How can a small protein grip a helical surface that mixes aromatic rings with hydroxyl groups and charges? The rings favor shelter from water, while polar groups need partners if they are buried. Here that surface belongs to a DnaA N-terminal domain-containing protein from candidate-phyla bacteria, and the binder is a nanobody.

Target sequence: MNSEELWQAVLAQLQLSLSPASFTTWFKNTKISSLEKNTAIISVPNSFVKEWLEQKYTKTILKILHSLNEDIKEIRYEIKSVKKEEKSRETLLF

Starting nanobody: QVQLQESGGGLVQAGGSLRLSCAASGNISSDDARGWYRQAPGKEREFVAAIDFEGDTLYADSVKGRFTISRDNAKNTVYLQMNSLKPEDTAVYYCASDAGRYWGQGTQVTVSS

Here is the predicted structure of the unmutated complex.
């Protein structure tokens, strides 16, 4: 199962247990960006979503991921670049 | 489109309290999740607190027990009650809505020693 298929399976399980609003709020525009031997790196749209998923959903996500691929033991989050202007001072990502 | 207006910032002595408000107007989503971030001079913007549309909350470790986020859905307003303020809390405080899609212009909080 490639990383895209794996993440779709995780999202499908989350969607069964979350309200449509909660699912959209927290999981829209998320994906597995890298699948290491023991670590899934999840791409999220901004720091607000990163903070919430990291604190509220990490255990749930990891449980589902591990059930689908027993080698996965941890999750890390990275922010997908929303604006490349982050390095050029004044940015909308502020 | 959503417009956010922060208010309630100011100068306060260490140990004091302030209450920040973030009023939202425009086409506000029913799944609106709100938060507060802050940025001190020369530092990266950092997370402070968040509240989802159901009232579940999250706090940065540096403010737990001192800050309380709450919401009044009838007024489309989110509050940050800041108690036991420290000089380290000095920053511009930004409100975010729709899980980080919209941001306010910020309100200055200055805590003097």
């Amino acid at each position: 199962m490639n990383s895209e298929e794996l993440w779709q399976a995780v999202l499908a399980q989350l969607q069964l247990s979350l309200s449509p609003a909660s699912f959209t709020t927290w999981f829209k525009n998320t994906k597995i960006s890298s699948l290491e031997k023991n670590t899934a790196i999840i791409s999220v749209p901004n720091s607000f979503v990163k903070e919430w998923l990291e604190q509220k959903y990490t255990k749930t996500i990891l449980k589902i991921l591990h059930s689908l691929n027993e080698d996965i033991k941890e999750i890390r989050y990275e922010i997908k670049s929303v604006k490349k202007e982050e390095k050029s001072r004044e940015t909308l990502l502020f | 489109q959503v417009q956010l207006q922060e208010s309630g910032g100011g100068l306060v002595q260490a140990g004091g309290s302030l209450r920040l408000s973030c009023a939202a107007s425009g086409n506000i989503s029913s799944d609106d999740a709100r938060g507060w971030y802050r940025q001190a001079p020369g530092k990266e913007r950092e997370f402070v607190a968040a509240i989802d549309f159901e009232g579940d909350t999250l706090y940065a470790d540096s403010v737990k027990g001192r800050f309380t986020i709450s919401r009044d859905n009838a007024k489309n307003t989110v509050y940050l009650q800041m108690n036991s303020l420290k000089p380290e809390d000095t920053a511009v405080y930004y409100c975010a809505s729709d899980a980080g899609r919209y941001w306010g212009q910020g309100t200055q909080v200055t805590v003097s020693s």

All structures and outcomes here are computed predictions, not measurements. Each round mutates the parent, the best nanobody so far. Numbering is sequential along each chain and follows no antibody scheme.

## Round 1: G100I

G100, in the binder's CDR3 loop, only grazes target N46 and F48. Is G100I predicted to be beneficial? No, it is strongly detrimental. Isoleucine rests against both residues, so added contact does not explain the loss. The loop may need glycine's small size or flexibility.

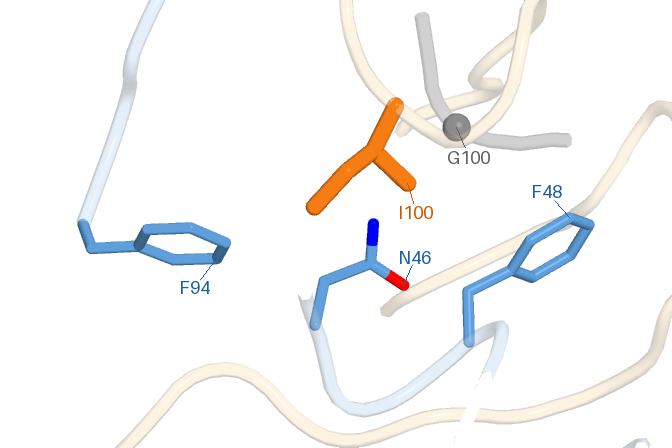
G100I near target N46, F48 and F94, with the old side chain gray, the new one orange and target residues blue. Here and below, any dashes link polar atoms that lie close in one sampled model; only those that persist from model to model count as bonds in the text.

## Round 2: D31E

D31 in CDR1 touches target A21 and hydrogen-bonds to target T25 through both backbone and side chain. Does predicted binding get worse or better with D31E? Better, and this becomes the parent. Glutamate keeps the A21 contact and backbone bond but loses the side-chain bond, leaving the gain unexplained.

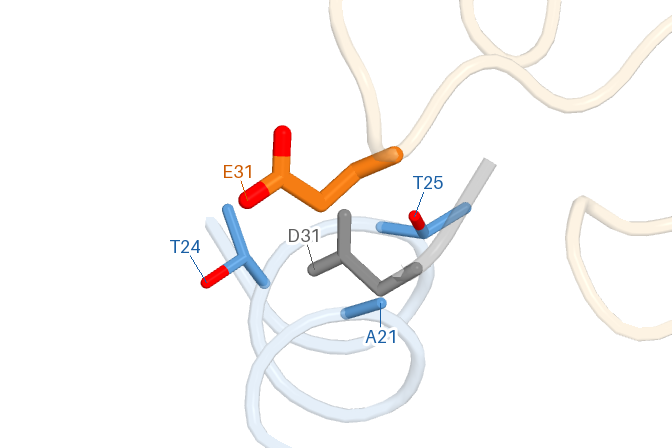
D31E with target A21, T24 and T25.

## Round 3: A33T/A99W/R101L

A33 in CDR1 touches target W26 and F48. In CDR3, A99 touches W26 and bonds through its backbone to target N46, while R101 lies near the like-charged target K28. Does A33T/A99W/R101L do anything to predicted binding? Yes, it weakens it greatly. No reliable bound arrangement emerges. Enlarging both alanines may crowd the target's rings, though no mutation is isolated.

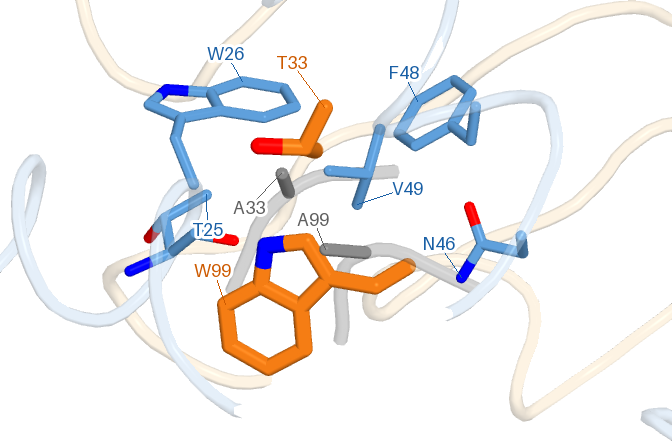
A99W and A33T with target T25, W26, N46 and F48.

## Round 4: D52E

D52 in CDR2 leans on target W52. What is the predicted outcome of D52E? An improvement, which carries forward. Glutamate keeps that contact, reaches target W26, and hydrogen-bonds to it and to target S22. Its extra methylene plausibly brings those partners within range in this parent.

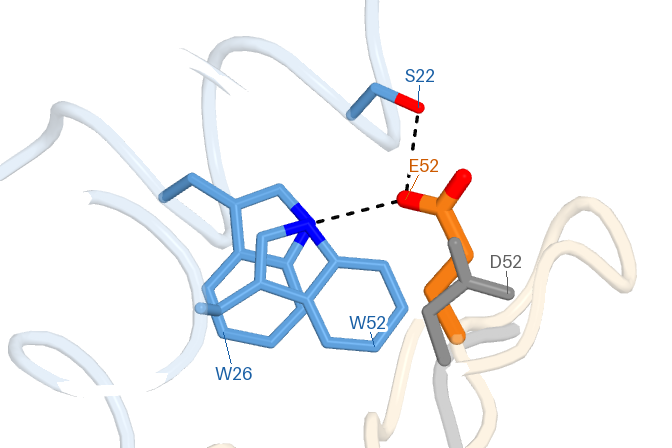
D52E with target S22, W26 and W52.

## Round 5: R101G

R101 now just brushes target N46 and R89. Is R101G a good or bad idea? A bad one, as predicted binding drops. Glycine makes only faint contact with target K87 and T91, and binder Y37 loses its bond to the backbone of target S47. A looser CDR3 may be responsible.

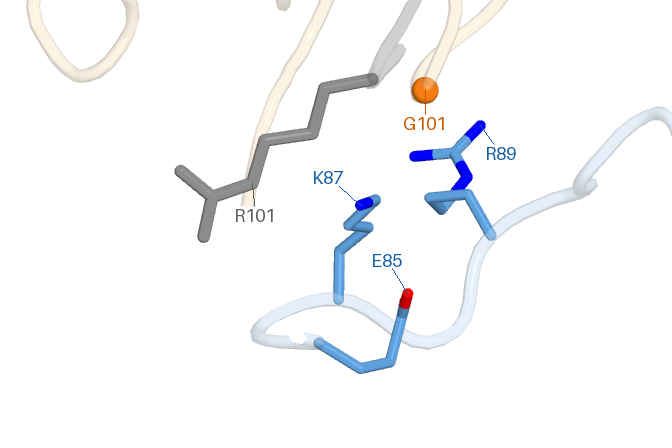
R101G with target E85, K87 and R89.

## Round 6: T57A/G100P/Y102W

T57 in CDR2 bonds through its backbone to target K56, G100 skims target N46 and F48, and Y102 in CDR3 has no lasting partner. Should we expect T57A/G100P/Y102W to help? No, predicted binding falls sharply. Alanine keeps the backbone bond, proline meets N46, and tryptophan finds no partner. Losing G100 is a suspect, given round 1, but is not isolated here.

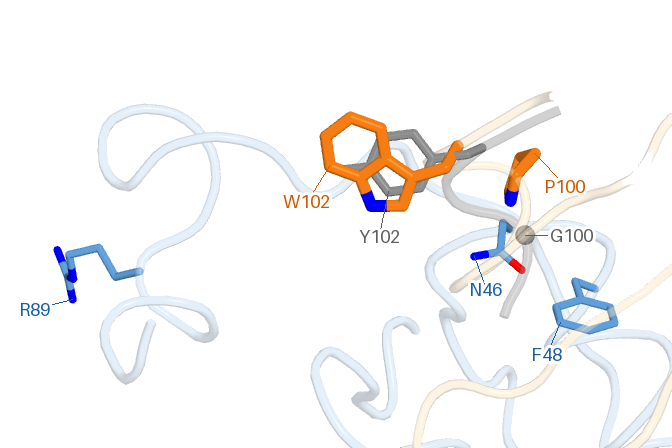
G100P and Y102W with target N46, F48 and R89.

## Round 7: L58I

L58 in CDR2 nestles among target E51, W52, Q55 and K56. Is binding expected to get worse or better with L58I? Most likely neither, so leucine stays. Isoleucine reaches the same residues, suggesting that either hydrophobic shape fits.

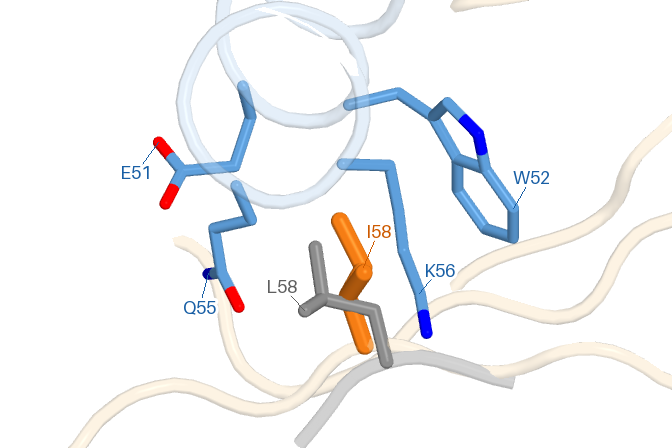
L58I with target E51, W52, Q55 and K56.

## Round 8: A96D

A96 in CDR3 lies against target F48. Does A96D change predicted binding at all? Yes, it weakens it. Aspartate still touches the ring, and binder D98 gains a salt bridge to target K28, but binder Y37 loses its bond to the target S47 backbone. Pressing a carboxylate against phenylalanine probably costs it favorable hydration.

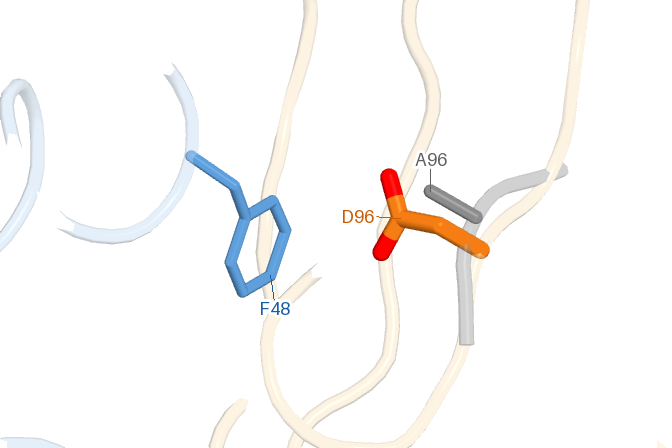
A96D with target F48.

## Round 9: E52F/D56N/T57F

In CDR2, E52 bonds to target S22 and W26, D56 touches target W52 and forms a salt bridge with target K56, and T57's backbone bonds to that lysine. What outcome is predicted for E52F/D56N/T57F? A large reduction. The model cannot place the binder with confidence. Removing both acids while adding bulky rings may be too disruptive, though their effects cannot be separated.

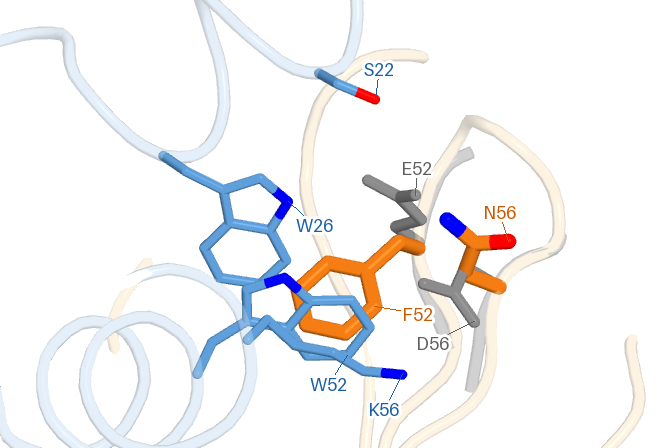
E52F and D56N, laid onto the parent's pose, with target S22, W26, W52 and K56.

## Round 10: D56S/T57I/Y102L

D56 and T57 both hold target K56, while Y102 has no steady contact. Is D56S/T57I/Y102L a good or bad idea? Bad, since modelled binding drops. Isoleucine keeps the backbone bond and leucine stays unengaged, but serine replaces the salt bridge with a hydrogen bond. The missing charge is a likely, unproven cause.

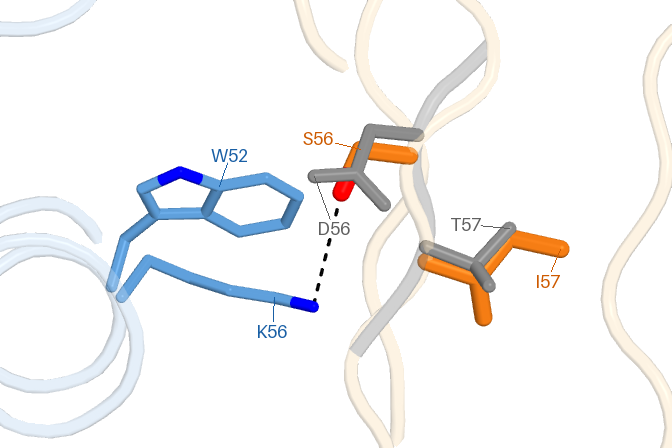
D56S and T57I with target W52 and K56.

## Round 11: Y102H

Y102 has no consistent hold on the target. Can Y102H be regarded as beneficial? No, it is predicted to be inconsequential, and tyrosine stays. Histidine also lacks a partner, which probably explains the indifference.

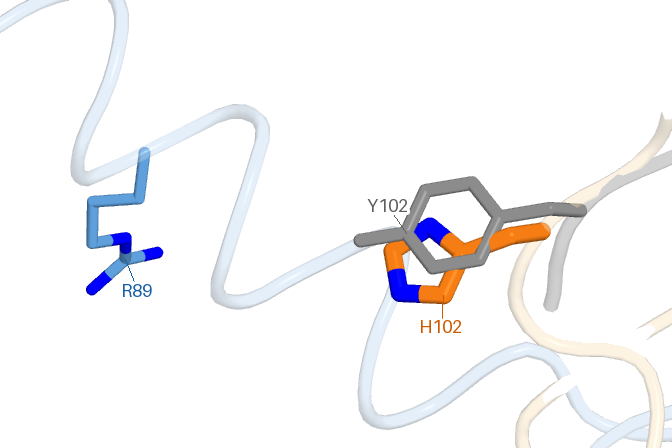
Y102H with target R89.

## Round 12: F53H/D98V/R101G

F53 in CDR2 and D98 in CDR3 lack stable contacts in this parent, and R101 grazes target N46 and R89. Does predicted binding get worse or better with F53H/D98V/R101G? Better, and all three carry forward. The binder shifts position. H53 meets target A21, G101 is unengaged, and V98 settles against target T25, W26 and F48, taking over binder A99's backbone bond to N46.

Replacing an acid with a hydrophobic group beside those rings is an appealing explanation, but D98V is not tested alone. R101G by itself lowers predicted binding in this same parent, so its companions probably supply the gain.

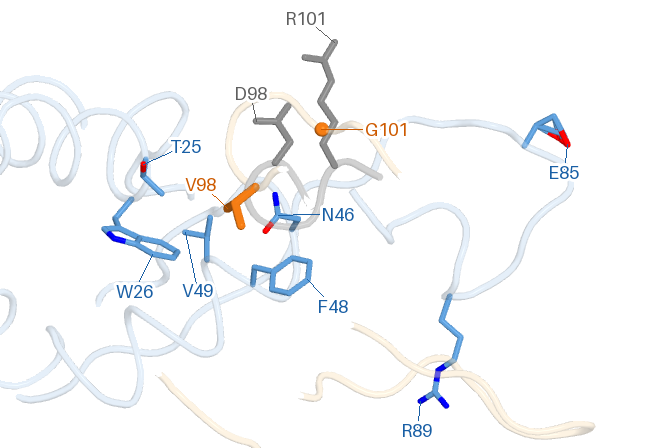
D98V and R101G with target T25, W26, N46, F48 and R89.

## Round 13: E52D

E52 bonds to target S22 and W26 and touches target W52. Does the reversal E52D do anything to predicted binding? Not really, so glutamate stays. Aspartate retains only the W52 contact, while binder H53 gains target S22. The advantage seen in round 4 apparently depends on the surrounding residues.

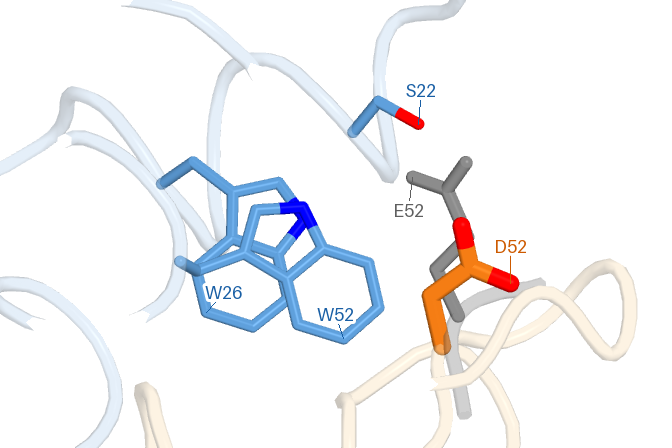
E52D with target S22, W26 and W52.

## Round 14: D32E

D32 in CDR1 makes glancing contact with target T25. What is the predicted outcome of D32E? A reduction. Glutamate finds no steady partner, binder A33 loses T25, and binder D56 fits less closely against target K56. Those losses also occur in neutral round 13, so the cause is unclear.

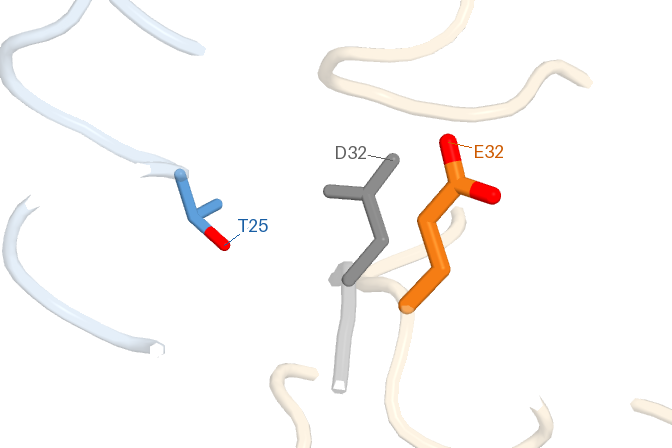
D32E with target T25.

## Round 15: E54D

E54 in CDR2 hydrogen-bonds to target S19. Is E54D a good or bad idea? Neither, as predicted binding holds steady, and the parent stands. The shorter acid loses the bond, suggesting that it contributes little.

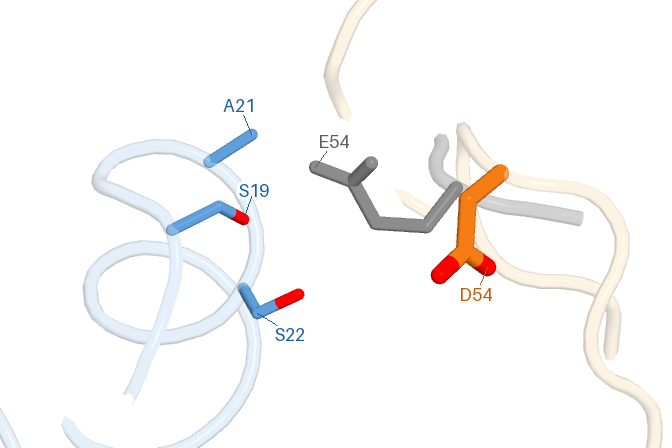
E54D with target S19, A21 and S22.

## Round 16: D56A/L58T/A99G

D56 pairs with target K56, L58 covers target E51, W52, Q55 and K56, and A99 now skims target T24 and T25. Is D56A/L58T/A99G expected to be beneficial? No, it is highly detrimental. The salt bridge disappears and G99 is unengaged. Threonine bonds to Q55 but rests only against W52. Losing charge pairing and hydrophobic cover together may explain the drop.

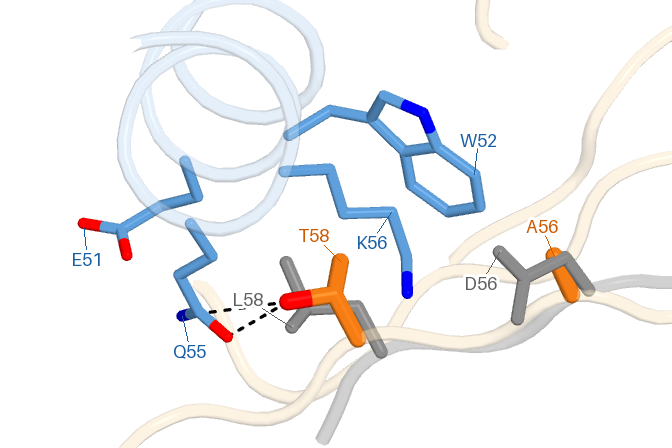
L58T and D56A with target E51, W52, Q55 and K56.

## Round 17: T57V

T57 bonds to target K56 through its backbone. Does predicted binding get worse or better with T57V? Most likely neither, so threonine stays. Valine preserves the bond, which does not use threonine's hydroxyl.

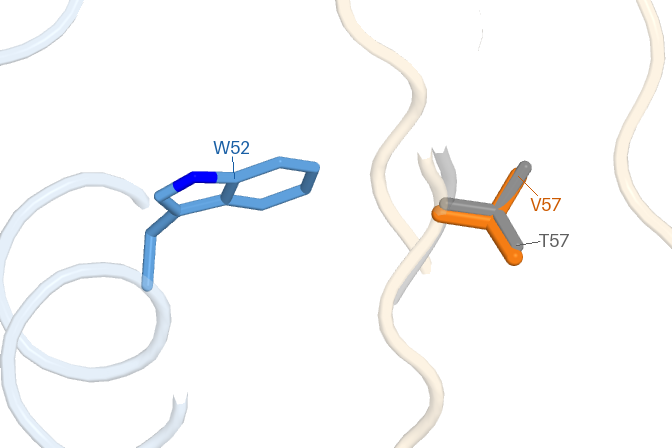
T57V with target W52.

## What this target wants

The best design comes from round 12 and carries D31E/D52E/F53H/D98V/R101G. It is predicted to bind far better than the start, with a confidently modelled interface.

Final nanobody: QVQLQESGGGLVQAGGSLRLSCAASGNISSEDARGWYRQAPGKEREFVAAIEHEGDTLYADSVKGRFTISRDNAKNTVYLQMNSLKPEDTAVYYCASVAGGYWGQGTQVTVSS

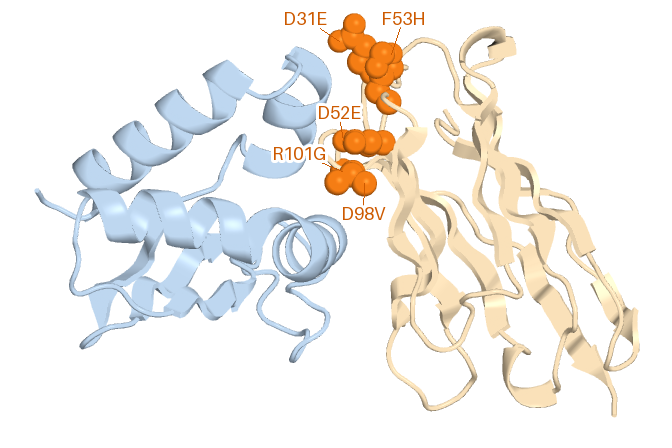
The final complex, with the target pale blue, the binder pale orange and mutated side chains as orange spheres.

The predictions favor nonpolar cover for target W26, F48 and W52. The binder supplies it with small A33, A50 and A96, hydrophobic V98, framework Y37 and F47, and leucine or isoleucine at 58. They also favor an acid at binder position 56 to pair with target K56, although that evidence comes from combined mutations.

Backbone bonds from binder positions 57 and 98 secure target K56 and N46. Glutamate is favored at binder 31, while either acid serves at 52 and 54 in the final design. Positions 57 and 102 tolerate the conservative swaps tested alone.

The predictions argue against replacing binder G100, placing an acid at 96 or lengthening D32, and more tentatively against enlarging A33 and A99 together.